Researcher: The target is a bacterial Tox-REase-5 domain-containing protein, or possibly one domain of it: MSARSAAYQSRITGRPADINYVVAGVKFDGFDEERGALLEAKGPGYATFVRMGGSDTAKGLVSQAERQLDATSRKLPIEWHFAEEIAALAVIKLFKFRDVTHISVIYTP

The starting binder is an antibody Fv, numbered sequentially along each chain: VH: EVQLLESGGDLIQPGGSLRLSCAASGVTVSDYQMSWVRQAPGKGLEWVSIISLEGDTNYADSVKGRFTISRDNSKNTLYLQMHSLRAEDTAVYYCARLENPGFMDVWGKGTTVTVSS VL: DIVMTQSPSFLSASVGDRVTITCRASQGVDNYLAWYQQKPGKAPKLLIQAASTLQSGVPSRFSGSGSGTEFTLTISSLQPEDFATYYCQQVYFFPFTFGQGTKVEIK

This is the structural model for those sequences.
């Protein structure tokens, strides 16, 4: 994980980047106890390859989302925070195309 | 200040191999997407390859299967491994740092590869 | 591949002239378009990103416009130091293709 990605994760979760929250064997970057929301932080660098639907990056994001949804049985709120607006918009389109629902995709600069 | 410095260009025969290096200073190469771009003598710019922070790669069709982009984060260096070189690979090779979604905001000075009998 | 076609390929103009270079994409690229300047023997320099955003340190006489398939780089008052070749590049889909270049000469 790059230094920029680690810094973003710590800013989103309020915890060191090497701390994870685990649900049914699946890792999340954090958990917001007040909202009951599981947090995923996606730092800079996603904006290029995520738009390429056949890329390993795009496939990996869909796979991660599906694992997180299965782990929570779609019962807990999941928030994906993106450092880059282009990446967030591309992931919204990707998730709509792949019928990935119940995850909030948020641009958090 | 951010600087990129390419090296490893040489005169080589067709079918040969070369590895180009791009040493970075003032920037951590693993924090950015990086590309190679080439320019044949008297010709325009041709995009060659890209590597993402996550190690995802893409190549121009003209080099696919022969060239490999990589980086060594401990040396803060980007590489282009070239095999099966052809006369049409003769060019100045630039490395570039990318800002999203692919704008090349920092370029190296270039290194010259000449493929000739 | 998205083909980028610049017009003209070559132009000669006087200091103080308004210069316009166009770039046409073979399919839509939204605003994922950059302009570069390259002087002889030097690496390219990014002038404009996202079709119209001027890079820090680039003189305000440079501007870009357009979206989709047609883009324009304008130099409002040509200066002697603007003698160079200009390239557009799309960064919408791989491969990230460049236009063939426009060489600008100052007479």
């Amino acid at each position: 994980m790059s230094a920029r990605s680690a810094a973003y994760q710590s800013r989103i979760t309020g915890r060191p980047a090497d701390i994870n929250y685990v649900v049914a064997g699946v890792k999340f970057d954090g958990f917001d106890e007040e909202r009951g929301a599981l947090l995923e932080a996606k730092g800079p660098g996603y904006a290029t390859f995520v738009r390429m639907g056949g890329s390993d990056t795009a496939k990996g994001l869909v796979s991660q989302a599906e694992r997180q949804l299965d782990a929570t049985s779609r019962k807990l709120p999941i928030e994906w925070h993106f450092a880059e607006e282009i990446a967030a918009l591309a992931v919204i389109k990707l998730f709509k195309f792949r019928d990935v629902t119940h995850i909030s995709v948020i641009y958090t600069p | 200040e951010v600087q990129l410095l390419e090296s490893g260009g040489d005169l080589i025969q067709p079918g040969g191999s070369l590895r180009l290096s791009c040493a970075a200073s003032g920037v951590t190469v693993s924090d950015y997407q990086m590309s190679w771009v080439r320019q044949a003598p008297g010709k325009g710019l041709e995009w060659v390859s890209i590597i993402s922070l996550e190690g995802d790669t893409n190549y121009a069709d003209s080099v696919k299967g022969r060239f490999t982009i990589s980086r060594d984060n401990s040396k803060n260096t980007l590489y282009l491994q070239m095999h099966s070189l052809r006369a049409e690979d003769t060019a100045v090779y630039y490395c570039a740092r990318l800002e999203n979604p692919g704008f090349m905001d920092v370029w190296g000075k270039g290194t010259t590869v000449t493929v000739s009998s | 591949d998205i083909v980028m076609t610049q017009s003209p390929s070559f132009l000669s103009a006087s200091v103080g002239d308004r210069v316009t270079i166009t770039c046409r994409a073979s399919q839509g690229v939204d605003n994922y378009l950059a302009w570069y300047q390259q002087k002889p023997g030097k690496a390219p320099k990014l002038l404009i990103q996202a079709a119209s955003t001027l890079q820090s340190g680039v003189p305000s006489r440079f501007s870009g416009s357009g979206s989709g398939t047609e883009f324009t780089l304008t130099i409002s008052s040509l200066q002697p130091e603007d003698f160079a070749t200009y390239y557009c590049q799309q960064v919408y889909f791989f491969p990230f293709t460049f236009g063939q270049g426009t060489k600008v000469e100052i007479k």

How does it sit?

Modeller: Heavy-chain CDR-H1 meets the target's helical A3 and R4. CDR-H2 lies against target G45, Y46, F49, D56 and T57, and CDR-H3 against A47, T48, E84 and I86. The light-chain loops cover target T48, F49, R51, M52 and I86. None of these binders has been made or tested; structures and binding effects are all predictions.

Researcher: The first trial replaces heavy-chain Q with G at position 33 and light-chain F with W at 94. Q33 hydrogen-bonds to target T48, and F94 rests against T48, F49 and M52. Does the binder bind more or less avidly?

Modeller: Far less avidly, it is predicted, and no reliable pose emerges. Glycine removes the hydrogen-bonding side chain and tryptophan may crowd the site; either could be responsible.

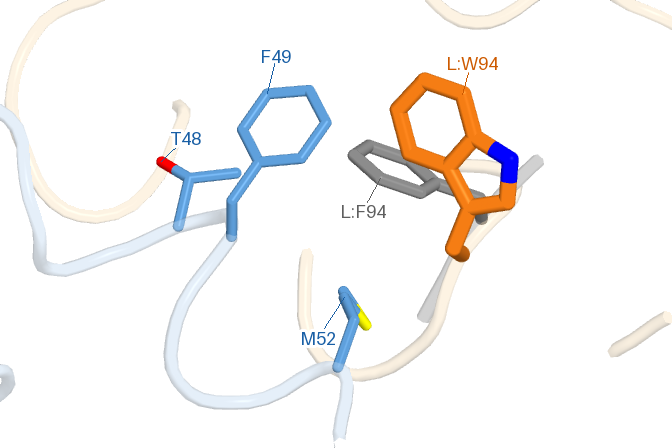
Light-chain F to W at 94, overlaid on the earlier pose by target T48, F49 and M52, with the old side chain gray, the new orange and target residues blue. Each close-up shows one of several predicted models, with close polar atoms joined by dashes; only those that persist from model to model count as bonds in the text.

Researcher: Explain what heavy-chain G to Y at position 102 does. The glycine only grazes target T48.

Modeller: It greatly impairs predicted binding, leaving the pose uncertain. There may be no room for a ring, or the loop may need glycine's flexibility.

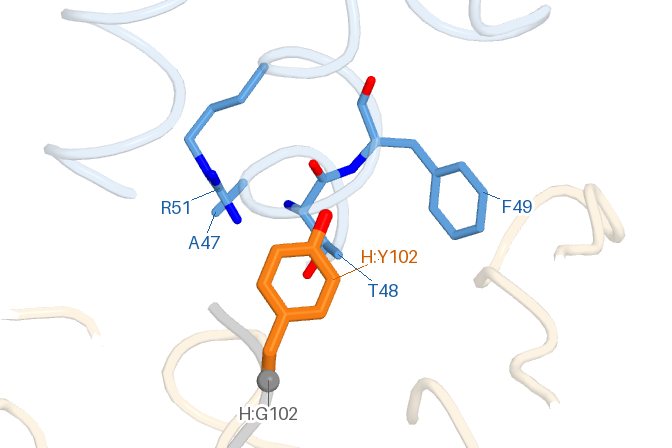
Heavy-chain G to Y at 102, overlaid on the earlier pose by target A47, T48, F49 and R51.

Researcher: How do heavy-chain P to T at 101 and light-chain Y to M at 32 affect recognition? Both old residues touch target I86. P101's backbone also hydrogen-bonds to target T48, and Y32 lies against R51.

Modeller: Predicted recognition improves, so this becomes the parent, the design that later trials build on. The new residues keep those contacts, while heavy-chain N100 stops packing against target E84. That doesn't explain the gain, and neither replacement can be credited alone.

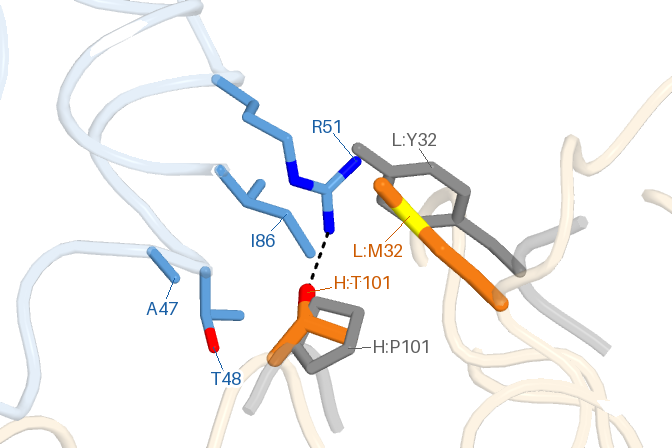
Heavy-chain P to T at 101 and light-chain Y to M at 32, with target A47, T48, R51 and I86.

Researcher: Take light-chain Y to H at 92 with F to P at 94. Y92's backbone hydrogen-bonds to target R51, and F94 covers T48, F49 and M52. Improvement or regression?

Modeller: A large predicted regression, without a dependable pose. Proline may reshape the loop and sacrifice the ring's packing, though histidine could also contribute.

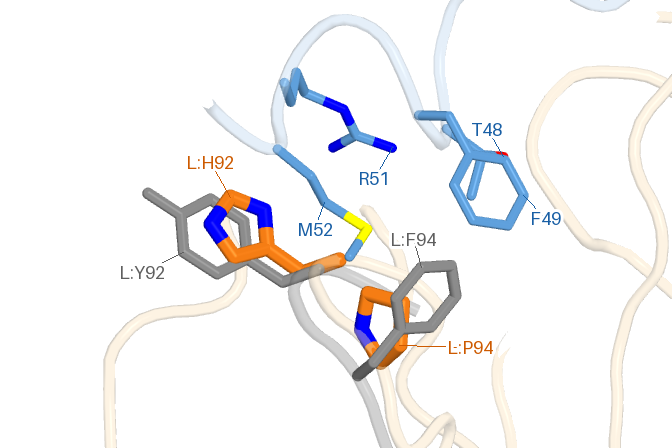
Light-chain F to P at 94 and Y to H at 92, with target T48, F49, R51 and M52.

Researcher: Does heavy-chain T to D at 101 strengthen binding? The threonine touches target I86 and bonds through its backbone to T48.

Modeller: No, predicted binding weakens. Aspartate touches target A47 and I86 but loses the hydrogen bond and sits near the like-charged E84. Both effects probably count against it.

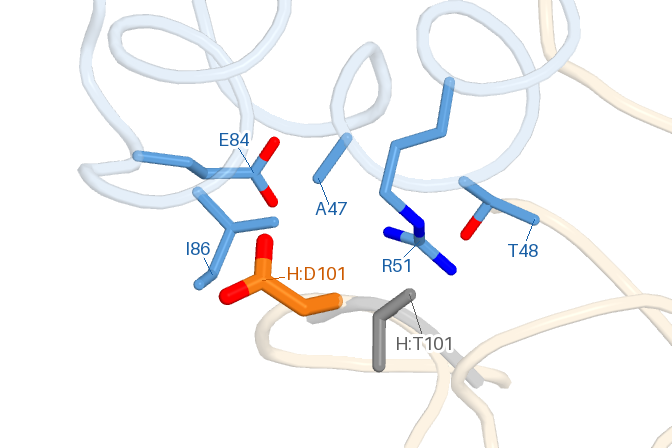
Heavy-chain T to D at 101, with target A47, T48, R51, E84 and I86.

Researcher: Heavy-chain Y32 leans on target R4. After Y to L there, is binding more or less avid?

Modeller: Less avid, the predictions suggest. Leucine makes no lasting contact, and neighbouring heavy-chain D31 loses hydrogen bonds to target S2 and the backbone of A3 and R4. A flat ring against the arginine probably steadies this patch.

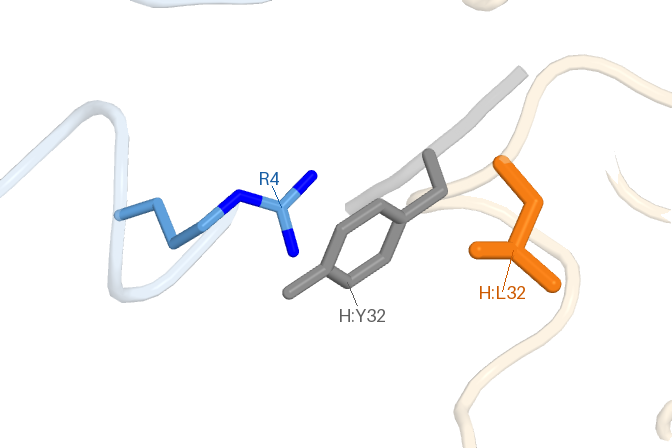
Heavy-chain Y to L at 32, with target R4.

Researcher: Explain the effect of heavy-chain N to G at 100. In the parent, the asparagine just brushes target A47, T48 and E84.

Modeller: It enhances predicted binding and is carried forward. Glycine brushes the same residues, so contacts offer no explanation. Perhaps the loop settles more easily.

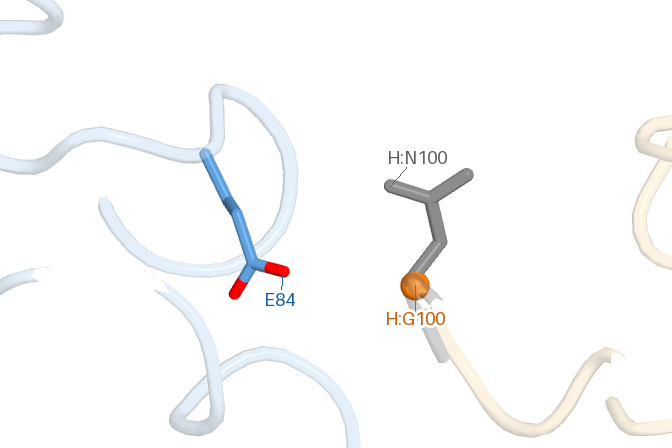
Heavy-chain N to G at 100, with target E84.

Researcher: What happens to recognition with heavy-chain E to F at 99? The glutamate forms a salt bridge with target R4, while lying near the like-charged E84.

Modeller: Predicted recognition suffers badly. Phenylalanine finds no stable contact. The salt bridge apparently outweighs any repulsion from E84.

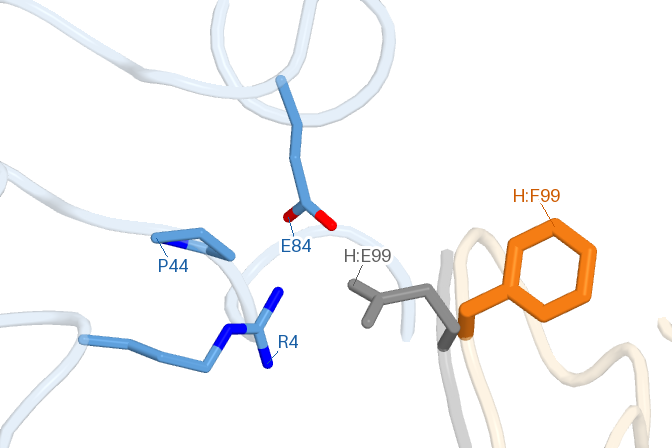
Heavy-chain E to F at 99, with target R4, P44 and E84.

Researcher: Heavy-chain T57 scarcely reaches target F49. Is T to S there an improvement or a regression?

Modeller: A predicted improvement, and the new parent. Serine's contact is just as marginal, so the cause is unclear.

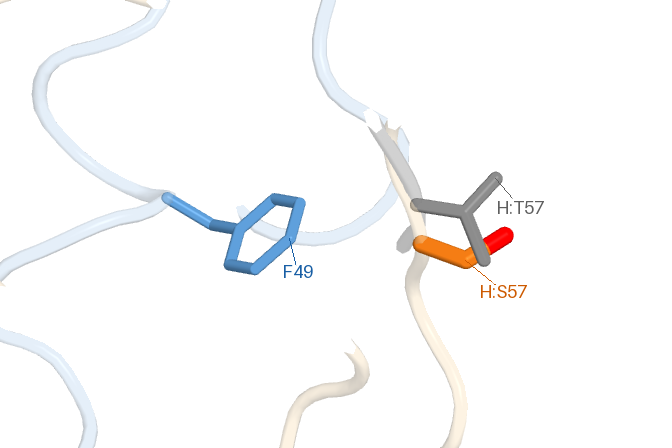
Heavy-chain T to S at 57, with target F49.

Researcher: Do heavy-chain D to E at 56 and light-chain F to Y at 93 strengthen binding? The aspartate packs against target F49 and D56, despite the latter's like charge, and hydrogen-bonds to T57 and the backbone of D56 and T57. F93 touches target M52.

Modeller: Yes, predicted binding strengthens, and both are kept. Those contacts persist, and glutamate also reaches target S55. Its extra length may help, but the tyrosine's share cannot be separated.

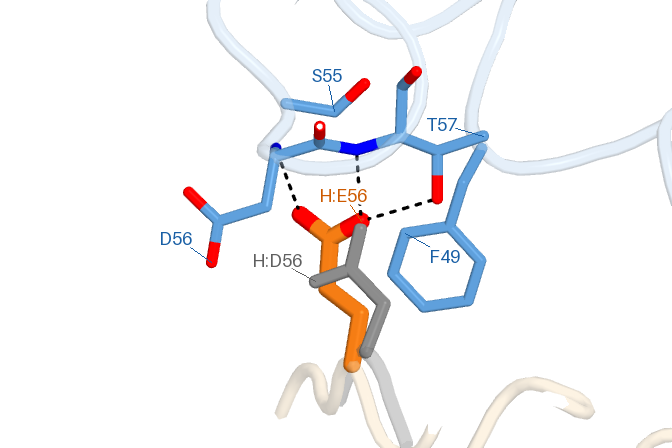
Heavy-chain D to E at 56, with target F49, S55, D56 and T57.

Researcher: In this parent, heavy-chain T101 touches target A47 and I86 and keeps its backbone bond to T48. After T to D here, is binding more or less avid?

Modeller: Much less avid, in the model. Aspartate retains the packing, but light-chain M32 loses target I86. The T48 bond disappears again, suggesting that aspartate disturbs the loop's placement.

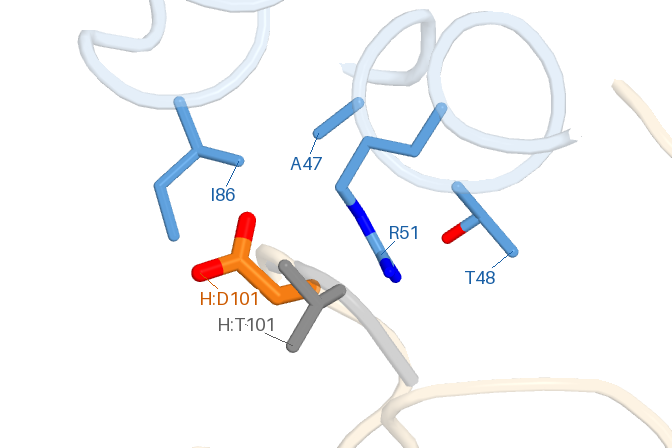
Heavy-chain T to D at 101, with target A47, T48, R51 and I86.

Researcher: Explain what heavy-chain Y to F at 32 does alongside light-chain V to L at 91. Y32 rests on target R4, and V91's backbone hydrogen-bonds to R51.

Modeller: The pair severely impairs predicted binding. Both contacts survive, but heavy-chain T101 loses its bond to target T48, light-chain M32 leaves R51, and heavy-chain E99 is no longer close to E84. The larger leucine may shift nearby loops, though the missing hydroxyl could matter too.

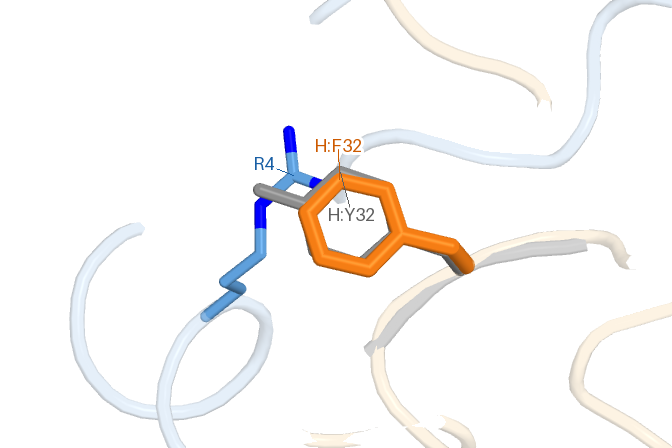
Heavy-chain Y to F at 32, with target R4.

Researcher: How does light-chain Y to W at 93 affect recognition? The tyrosine sits against target M52.

Modeller: Predicted recognition is essentially the same, so the parent stays. Tryptophan also covers M52, and its larger ring seems to add nothing.

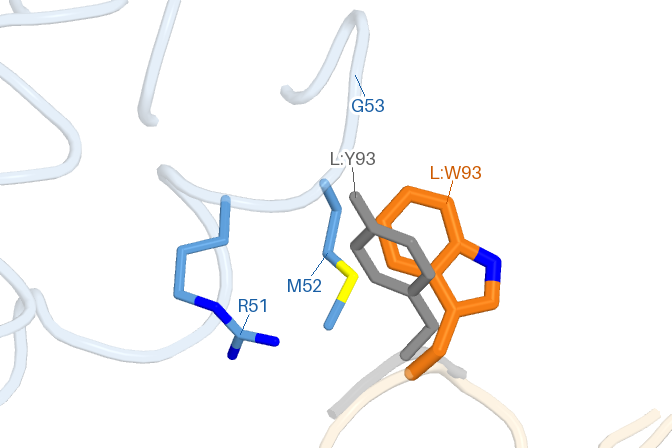
Light-chain Y to W at 93, with target R51, M52 and G53.

Researcher: Light-chain M32 packs against target R51 and I86. Is M to G there an improvement or a regression?

Modeller: A predicted regression. Glycine holds neither contact. Light-chain Y92 gains packing against R51, but light-chain Y93 and F96 lose target M52. Bulk here probably supports the surrounding interface.

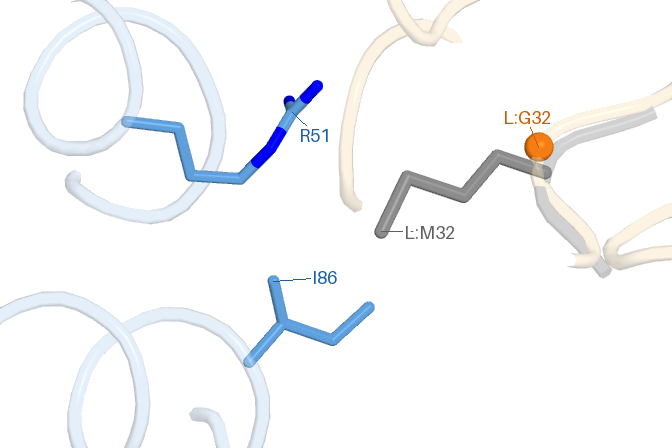
Light-chain M to G at 32, with target R51 and I86.

Researcher: Heavy-chain S57 skims target F49. Does S to I there strengthen binding?

Modeller: No, predicted binding stays about the same, and serine remains. Isoleucine also only skims F49, so small size cannot simply explain serine's advantage over threonine.

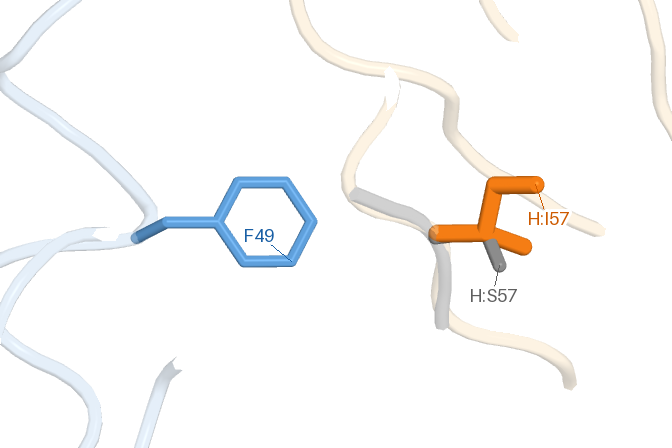
Heavy-chain S to I at 57, with target F49.

Researcher: Which design is best overall?

Modeller: The one carrying heavy-chain E56, S57, G100 and T101 with light-chain M32 and Y93. It is predicted to bind far better than the start, with a confidently modelled interface: VH: EVQLLESGGDLIQPGGSLRLSCAASGVTVSDYQMSWVRQAPGKGLEWVSIISLEGESNYADSVKGRFTISRDNSKNTLYLQMHSLRAEDTAVYYCARLEGTGFMDVWGKGTTVTVSS VL: DIVMTQSPSFLSASVGDRVTITCRASQGVDNMLAWYQQKPGKAPKLLIQAASTLQSGVPSRFSGSGSGTEFTLTISSLQPEDFATYYCQQVYYFPFTFGQGTKVEIK

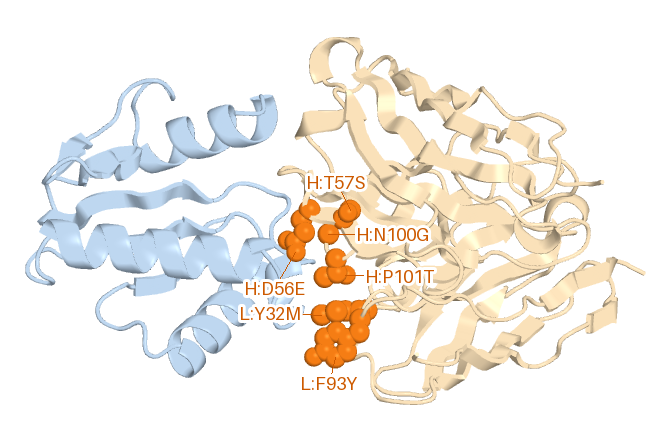
The final complex, with the target pale blue, the binder pale orange and side chains differing from the start as orange spheres.

Researcher: What does this target want from a binder?

Modeller: Around target R4, the predictions favor heavy-chain tyrosine at 32 and acidic E99, with D31 supplying hydrogen bonds. At target T48 and F49, they favor preserving heavy-chain T101's backbone bond, and probably heavy-chain Q33 and light-chain F94, though those two were only replaced in pairs. Heavy-chain E56 hydrogen-bonds to the target's D56 and T57. On the light chain, they favor a substantial side chain at 32 against target R51 and I86, and an aromatic at 93 against M52. In CDR-H3, they favor glycine at 100 and 102, and avoiding phenylalanine at 99, aspartate at 101 and tyrosine at 102.